# Fitting a Nanobody to a Mixed Surface on a MobA-like Transferase Domain

## The chemical problem

The target is a MobA-like NTP transferase domain-containing protein from Actinomycetota, and the binder is a nanobody. The site is chemically mixed: exposed aromatic and aliphatic side chains sit among polar loops, with acidic and basic residues close by. A binder has to cover the greasy parts, satisfy the polar ones and place any charge with care.

Structures and outcomes here are computed, not measured: each change in binding reflects how a structure prediction model scores that variant's interface.

Target sequence: MKSRITAAIFAGGESSRFGSAKANALIDGEEFIVRIARNLNLMGVEEILVVGGPQGDAKKIGARFVEDEIAKSGPFGALLSALHVCGSDILLTMPCDVPFIDAHSCLEIANINSAFDVRVATSEPPSTPQWLCSAWRMSCISHLENSFSKGERAIHRAVVGLNVEFVELSTELLRNVNTIEEMDN

Starting binder: QVQLQESGGGLVQAGGSLRLSCAVSGSVFYIIQMGWYRQAPGKQREFVASISSGGGTSYRDSVKGRFTISRDNAKNTVYLQMNSLKPEDTAVYYCNARDIDLDSPYYAYLYWGQGTQVTVSS

Predicted structure:
């Protein structure tokens, strides 16, 4: 029996230092969000959510738009918004600035061991956890909501007390692309 | 200067038991996960068991039911109780620990021990 997976792409939140939306930046003529969605579809997710950002981004990829209803609460608020509407057993989250992620890696992240609540992608040493490139079991909602209601706003602190595991992926698959200059060079 | 020190390895006959321990010394932030890996000669290092600071555990299929991982969060020490040992369990066993900085989402480090030899004779 396969666990059902909903994916969420976080397209909103922080302003770009150069005024460009990361989700719409291009690699080889293809927008980041389109590349990420293609690999999520190849891995076989039940549904793709786009959390925050322009509604047009969701329509481009045939995804469901989700308002970031806990505005100005950063990535943790966006995570909770996605968890609240997730129709699957597992939520796979992706930031929009990892355009090189592939379908196999997405499957590796989503393959949470049954004893764990969260599976976090991390790069090769020196290890850098990608807290938004992660899989979340629906059983963690109550813990995360409780942490948020107590004023916590940082995901890496909110997971304390949950059963967290890590999956190591190559630095190149997890490469964050943050500027147009990184793309042209 | 973070160091991991394994102990408890040795020679044991098939069907026997060993208990490994591994203590983390030095200044750490927050050890969110500890684990055991093993490497037989000529093979790649392979996962054996892990334990989260929240108490959740994972095991390689071939050791499930025979090995038990546990940790003492106050001492930052992980243990591996190995029962019903088989010759194919012969390897150098390494512990590791993942340390995350609760004040920064960007800083983490994965520390490894030097290893302890486990030899299971038939």
């Amino acid at each position: 029996m396969k666990s059902r997976i909903t994916a969420a792409i976080f397209a909103g939140g922080e302003s770009s230092r150069f005024g460009s939306a990361k989700a719409n930046a291009l690699i080889d003529g293809e927008e980041f969000i389109v590349r990420i969605a293609r690999n999520l579809n190849l891995m076989g997710v039940e549904e793709i959510l786009v959390v925050g950002g322009p509604q047009g981004d969701a329509k481009k990829i045939g995804a469901r738009f989700v308002e970031d209803e806990i505005a100005k609460s950063g990535p943790f608020g966006a995570l909770l918004s996605a968890l609240h509407v997730c129709g699957s057993d597992i939520l796979l989250t992706m930031p929009c600035d990892v355009p090189f992620i592939d379908a196999h890696s997405c499957l590796e992240i989503a393959n949470i061991n049954s004893a764990f609540d969260v599976r976090v992608a991390t790069s090769e040493p020196p290890s850098t956890p990608q807290w938004l490139c992660s899989a979340w079991r629906m059983s963690c909602i109550s813990h995360l909501e409780n942490s948020f209601s107590k004023g916590e706003r940082a995901i890496h602190r909110a997971v304390v007390g949950l059963n967290v595991e890590f999956v190591e992926l190559s630095t190149e698959l997890l490469r964050n692309v943050n500027t147009i200059e990184e793309m042209d060079n | 200067q973070v160091q991991l020190q394994e102990s408890g390895g040795g020679l044991v006959q098939a069907g026997g038991s060993l208990r490994l321990s591994c203590a983390v010394s030095g200044s750490v932030f927050y050890i969110i996960q500890m684990g055991w890996y093993r490497q037989a000669p000529g093979k790649q290092r392979e996962f054996v068991a892990s334990i989260s600071s929240g108490g959740g555990t994972s095991y390689r299929d071939s050791v499930k039911g025979r090995f038990t991982i546990s940790r003492d969060n106050a001492k930052n020490t992980v243990y591996l109780q190995m029962n019903s040992l088989k010759p194919e369990d012969t390897a150098v066993y390494y512990c590791n620990a993942r340390d995350i900085d609760l004040d920064s989402p960007y800083y983490a480090y994965l520390y490894w021990g030097q290893g302890t030899q486990v030899t299971v004779s038939s």

Numbering runs sequentially along each chain. The starting binder is the first working design. A candidate predicted to bind better replaces it; otherwise it stays as it is.

## The strand at Val164 to Phe166 and the nearby loops

Q: The first candidate is Ile32Phe + Arg98Tyr. In the binder's first loop, Ile32 packs on the target's Val164 and Phe166. In the third loop, Arg98 hydrogen-bonds to the target's Ser127 and packs on Phe166. Is this variant predicted to be a stronger or weaker binder than the working design?

A: Weaker, by prediction, so the working design stays. Phe32 keeps both of Ile32's contacts, and Tyr98 still packs on Phe166 but no longer bonds to Ser127. That lost polar contact may be the cost, though the paired substitutions can't be separated.

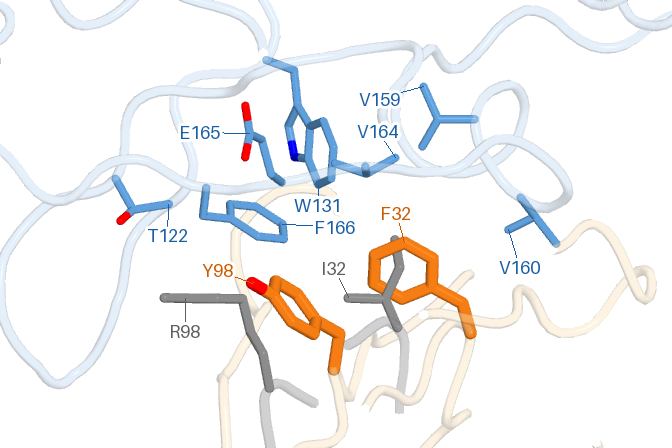
Ile32Phe + Arg98Tyr, with the old side chains in gray, the new ones in orange and target residues including Ser-free strand neighbours Val164, Glu165 and Phe166 in blue. Only one of the repeated predictions is pictured each time, with dashes for its possible hydrogen bonds; the discussion ignores those that don't recur across predictions.

Q: Next comes Gly56Tyr + Ala108Val. Gly56, in the second loop, makes a backbone hydrogen bond to the target's Asn163, and Ala108, in the third, packs on the target's Pro129. Tell me whether the pair is predicted to leave the binder binding better or worse.

A: Much worse, by prediction; the working design is kept. The model settles on no reliable placement, so there are no new contacts to read. Tyrosine is far bulkier than glycine, which may be a problem beside Asn163, but valine could also contribute.

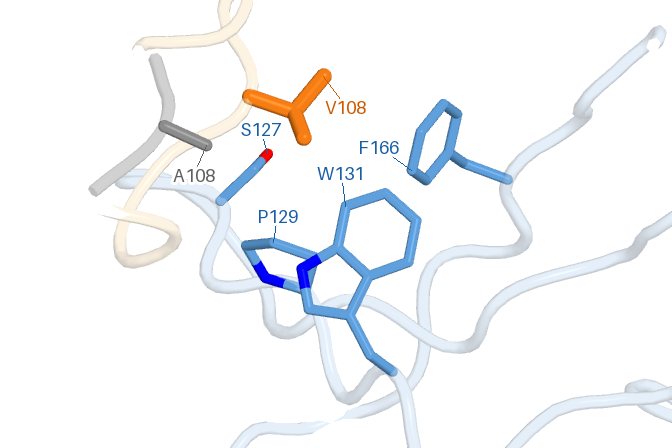
Ala108Val, with the target's Ser127, Pro129, Trp131 and Phe166.

## The helix at His156 and Arg157

Q: This candidate is Leu102Asn + Pro105Gln, both in the third loop. Leu102 makes backbone hydrogen bonds to the target's His156 and Arg157 and packs on Arg157. Pro105 makes a backbone hydrogen bond to the target's Trp131 and packs on His156. Up, down or flat: what is the predicted effect on binding?

A: Down, by prediction, and the working design stands. Asn102 keeps the backbone bonds but loses the packing on Arg157, while Gln105 keeps both of proline's contacts. The binder's Ser52 and Asp101 even gain hydrogen bonds, to Asn163 and His156. These contacts don't clearly explain the drop.

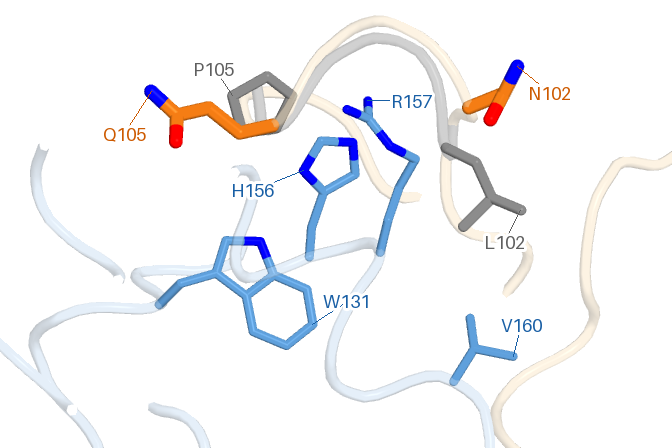
Leu102Asn + Pro105Gln, with the target's Trp131, His156, Arg157 and Val160.

Q: Asp103Pro changes a third-loop residue that only grazes the target's His156. Is the variant predicted to be stronger or weaker than the working design?

A: Neither; the prediction puts it about level, and the working design is unchanged. Pro103 lies lightly against His156 and Arg157, and the backbone of Asp101 gains a hydrogen bond to His156. A residue with so little contact probably has little to lose.

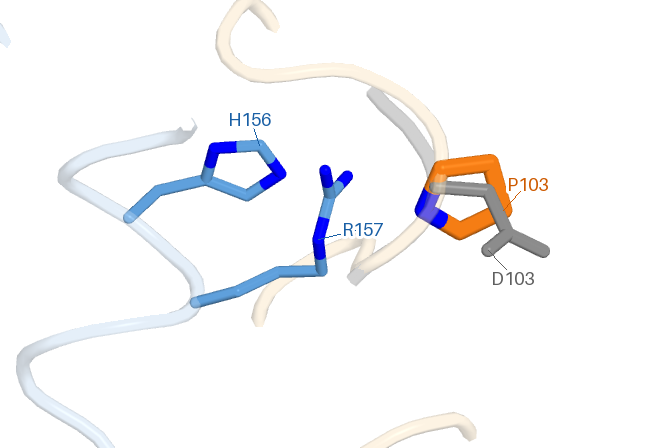
Asp103Pro, with the target's His156 and Arg157.

## The second loop near Asn113, Phe116 and Asn163

Q: Thr57Val swaps a hydroxyl for a methyl group in the second loop, where Thr57 has slight contact with the target's Asn113, Ala115 and Phe116. Is binding predicted to be better or worse?

A: Neither; predicted binding looks about equal, and the working design remains. Val57 has only a faint contact with Asn163. The position seems too peripheral for this small change in polarity to matter.

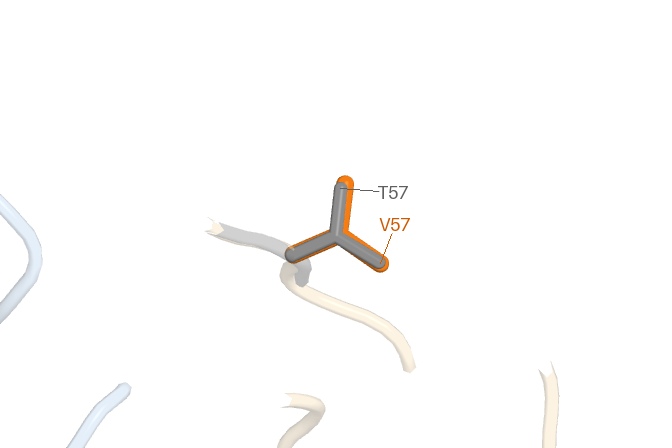
Thr57Val, with the old binder laid onto the new pose and no target residue close enough to be drawn.

Q: Thr57Tyr + Tyr106Leu puts a large ring at the same second-loop position and removes one from the third loop, where Tyr106 lightly meets the target's Thr128. Up, down or flat, by prediction?

A: Flat, by prediction, with no change to the working design. Tyr57 still makes only light contact with Asn113, Ala115 and Phe116, and Leu106 lightly meets Thr128 and Pro129. Neither new side chain gains a firm hold, which may be why little changes.

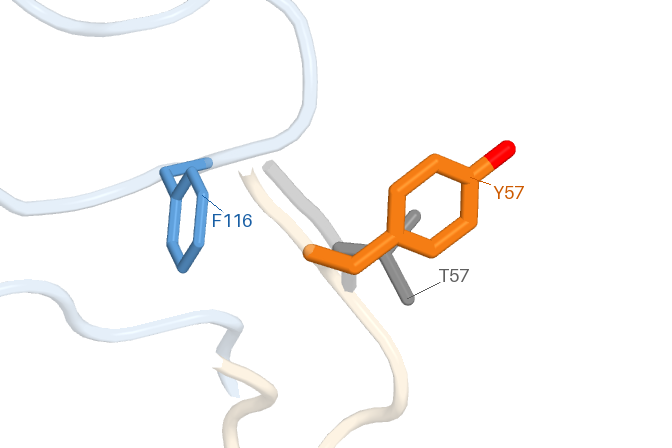
Thr57Tyr, with the target's Phe116.

Q: Gly56Ser adds a small polar side chain where the glycine backbone bonds to the target's Asn163. Is the variant predicted to be stronger or weaker than the working design?

A: Neither; it is predicted to be about on par, so the working design holds. Ser56 also hydrogen-bonds to Asn163, now through its side chain. One polar contact appears to stand in for another.

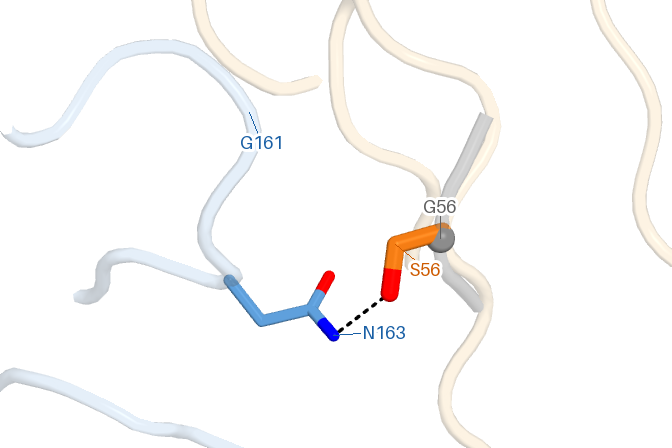
Gly56Ser, with the old binder laid onto the new pose and the target's Gly161 and Asn163.

## The outer contacts at Val160 and Trp131

Q: Tyr30Ser + Ile100Asp alters two packing residues. Tyr30, in the first loop, packs on the target's Val160, and Ile100, in the third, packs on the target's Trp131. Does the pair leave predicted binding better or worse?

A: Much worse, by prediction, and the working design stays. No dependable placement emerges. Aspartate puts a charge where a greasy side chain met an aromatic one, and serine gives up a whole ring; either or both may be to blame.

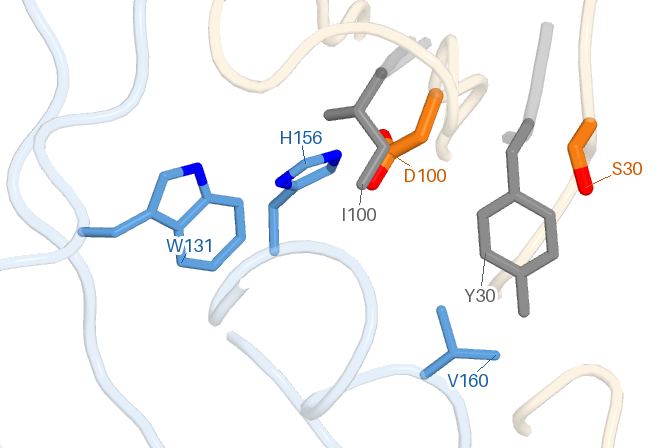
Tyr30Ser + Ile100Asp, with the target's Trp131, His156 and Val160.

Q: Leu102Glu returns to the third-loop residue whose backbone bonds to the target's His156 and Arg157 and whose side chain packs on Arg157. Up, down or flat, by prediction?

A: Flat, by prediction; the working design is retained. Glu102 keeps the backbone bonds and loses the packing, much as Asn102 did. Ser52 and Asp101 again gain bonds to Asn163 and His156. Glutamate's negative charge near Arg157 may offset the lost packing, although no salt bridge appears.

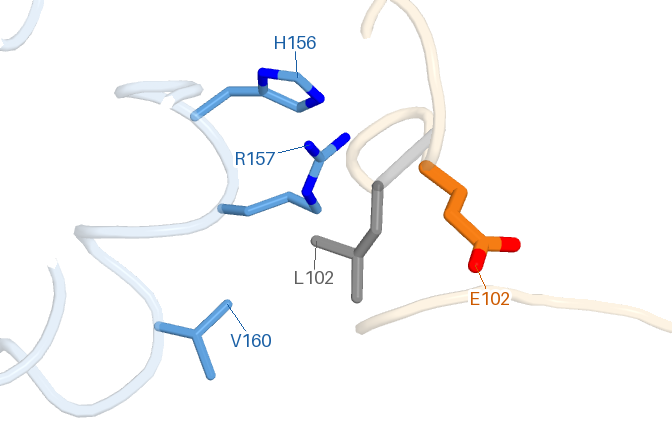
Leu102Glu, with the target's His156, Arg157 and Val160.

## The second loop from Val160 to Glu165

Q: Gly54Met + Gly55Leu adds two greasy side chains to the second loop. Gly54 lightly touches the target's Gly161, Leu162 and Asn163, and Gly55 makes a backbone hydrogen bond to Asn163. Is the pair predicted to be stronger or weaker than the working design?

A: Neither; the prediction is about even, and the working design carries on. Met54 packs on Val160 and Gly161, but Leu55 has no steady contact. Elsewhere in the binder, Gln33 bonds to the backbone of Val164 and Ser50 packs on Phe116. Gains and losses may simply balance.

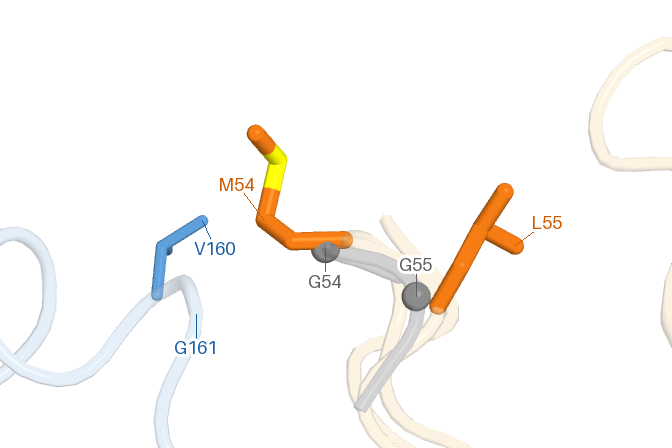
Gly54Met + Gly55Leu, with the old binder laid onto the new pose and the target's Val160 and Gly161.

Q: Ser58Lys exchanges a small polar residue for a long, positively charged one. Ser58, in the second loop, hydrogen-bonds to the target's Asn113 and packs on Phe116. Is predicted binding better or worse?

A: Better, by prediction, and this variant becomes the working design. Lys58 still packs on Phe116 and forms a salt bridge with Glu165, while Ser52 gains a hydrogen bond to Asn163. The new pairing of opposite charges likely outweighs the lost bond to Asn113 and the nearness of the target's like-charged Arg119.

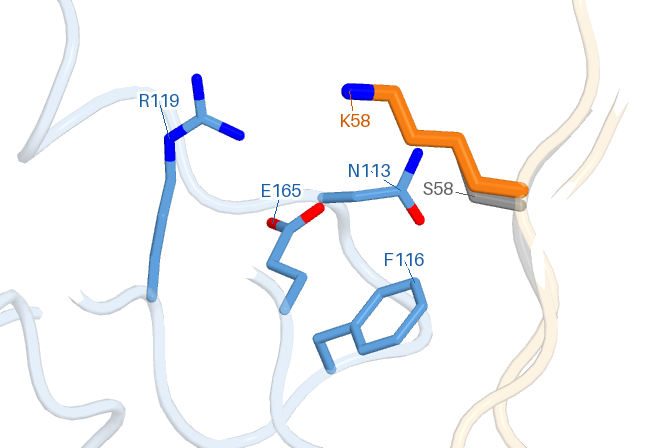
Ser58Lys, with the target's Asn113, Phe116, Arg119 and Glu165.

Q: Gly56Ala + Ile100Leu makes two modest changes to the Lys58 design. Gly56 makes its backbone bond to the target's Asn163, and Ile100 packs on the target's Trp131. Up, down or flat, by prediction?

A: Up, by prediction, and both substitutions are carried forward. Ala56 keeps the backbone bond and packs on Ala115, Phe116 and Asn163. Leu100 packs on Trp131 and His156, and Ala108 gains a backbone bond to Ser127. Added nonpolar contact is a likely reason, but the pair shares the credit.

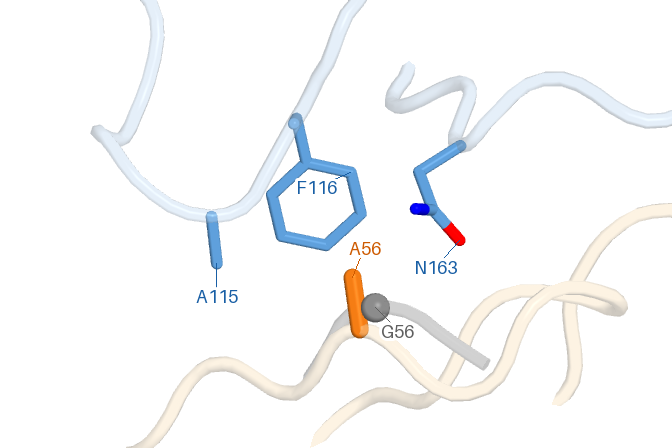
Gly56Ala, with the target's Ala115, Phe116 and Asn163.

## The strand and its flanks, revisited

Q: Ala56Gly + Arg98Met restores glycine in the second loop and removes a charge from the third. Ala56 has the contacts just described; Arg98 bonds to the target's Ser127, packs on Phe166 and forms a salt bridge with Glu168. Is the variant predicted to be stronger or weaker than the working design?

A: Much weaker, by prediction, so the working design keeps Ala56 and Arg98. The binder shifts: Met98 packs on Val164 and Phe166, Gly56 barely meets Asn163, and Tyr30 and Ile32 lose their packing. Methionine cannot replace arginine's charged contact, a plausible part of the loss.

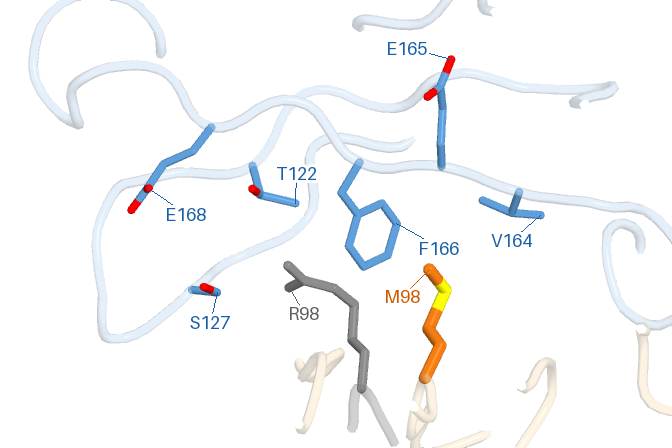
Arg98Met, with target residues including Ser127, Glu165, Phe166 and Glu168.

Q: Gly54Asp + Pro105Gln places a negative charge in the second loop, where Gly54 grazes the target's Asn163, and replaces the proline that bonds to Trp131 through its backbone and packs on His156. Is predicted binding better or worse?

A: Much worse, by prediction; the working design is untouched. The model finds no trustworthy placement, so the contacts cannot say which substitution matters more.

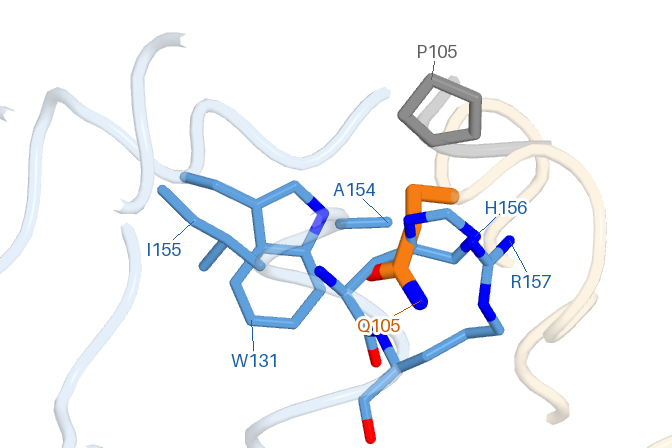
Pro105Gln, with the variant laid onto the earlier design's pose and target residues including Trp131, His156 and Arg157.

Q: Gln33Leu + Tyr106Asn makes the first loop greasier and the third loop more polar. Gln33 packs on the target's Phe166, while Tyr106 lightly touches Ser127, Thr128 and Pro129. Up, down or flat, by prediction?

A: Up, by prediction, and the pair joins the working design. Leu33 packs on both Phe116 and Phe166, Asn106 keeps the same light contacts, and Lys58 now packs on Asn113. Ala56 loses its backbone bond to Asn163. A nonpolar side chain probably suits the two phenylalanines better than an amide, though the pair is not separated.

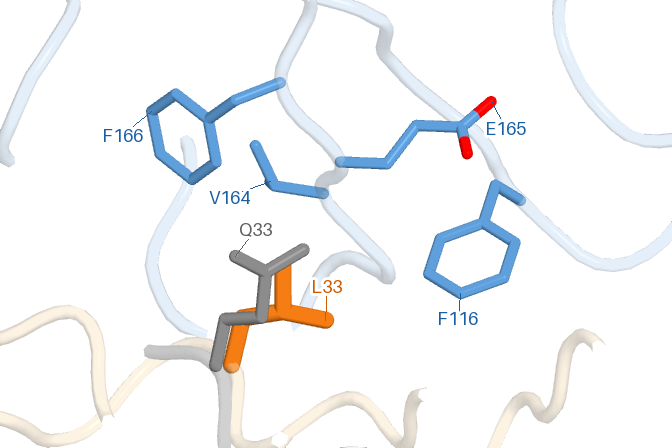
Gln33Leu, with the target's Phe116, Val164, Glu165 and Phe166.

## The whole interface

The last working design is the overall best, predicted to bind far better than the starting binder. It carries Gln33Leu, Gly56Ala, Ser58Lys, Ile100Leu and Tyr106Asn.

Final binder: QVQLQESGGGLVQAGGSLRLSCAVSGSVFYIILMGWYRQAPGKQREFVASISSGGATKYRDSVKGRFTISRDNAKNTVYLQMNSLKPEDTAVYYCNARDLDLDSPNYAYLYWGQGTQVTVSS

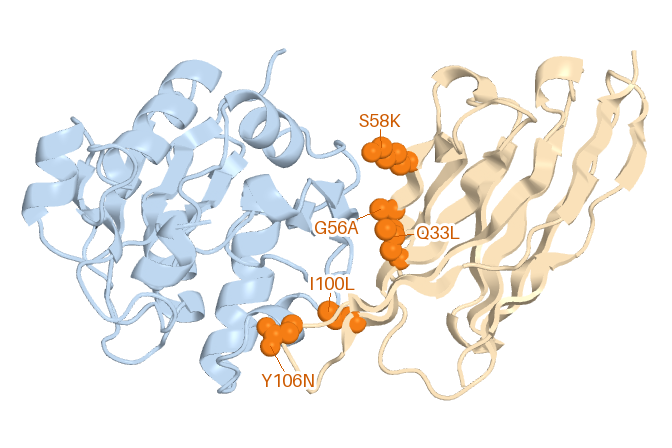
The whole final complex, with the target in pale blue, the binder in pale orange and the side chains that differ from the start as orange spheres.

## What this target wants from a binder

The predictions favor a nonpolar center with well-placed charge around it. Lysine at 58 is the clearest lesson, since it was tested alone: it reaches the target's Glu165 and tolerates Arg119 nearby. Leucine at 33 suits Phe116 and Phe166, and isoleucine at 32 covers Val164 and Phe166, though the evidence at both comes from pairs.

Position 56 favors a small residue. Alanine appears in a winning pair, serine matches glycine, and tyrosine appears in a failed pair. At 100, leucine or isoleucine suits Trp131, while aspartate is best avoided. Tyr30 is worth keeping against Val160. Arg98 also looks worth keeping for its bond to Ser127, as both pairs that replace it fall.

Pro105 is safer left alone, because both pairs with glutamine there do worse, but neither isolates it. Ala108 and Gly54 call for similar caution: valine and aspartate, respectively, occur only in failed pairs. Position 102 holds the helix mainly through its backbone and accepts glutamate. Positions 57 and 103 touch the target lightly and tolerate change, so they offer little predicted gain.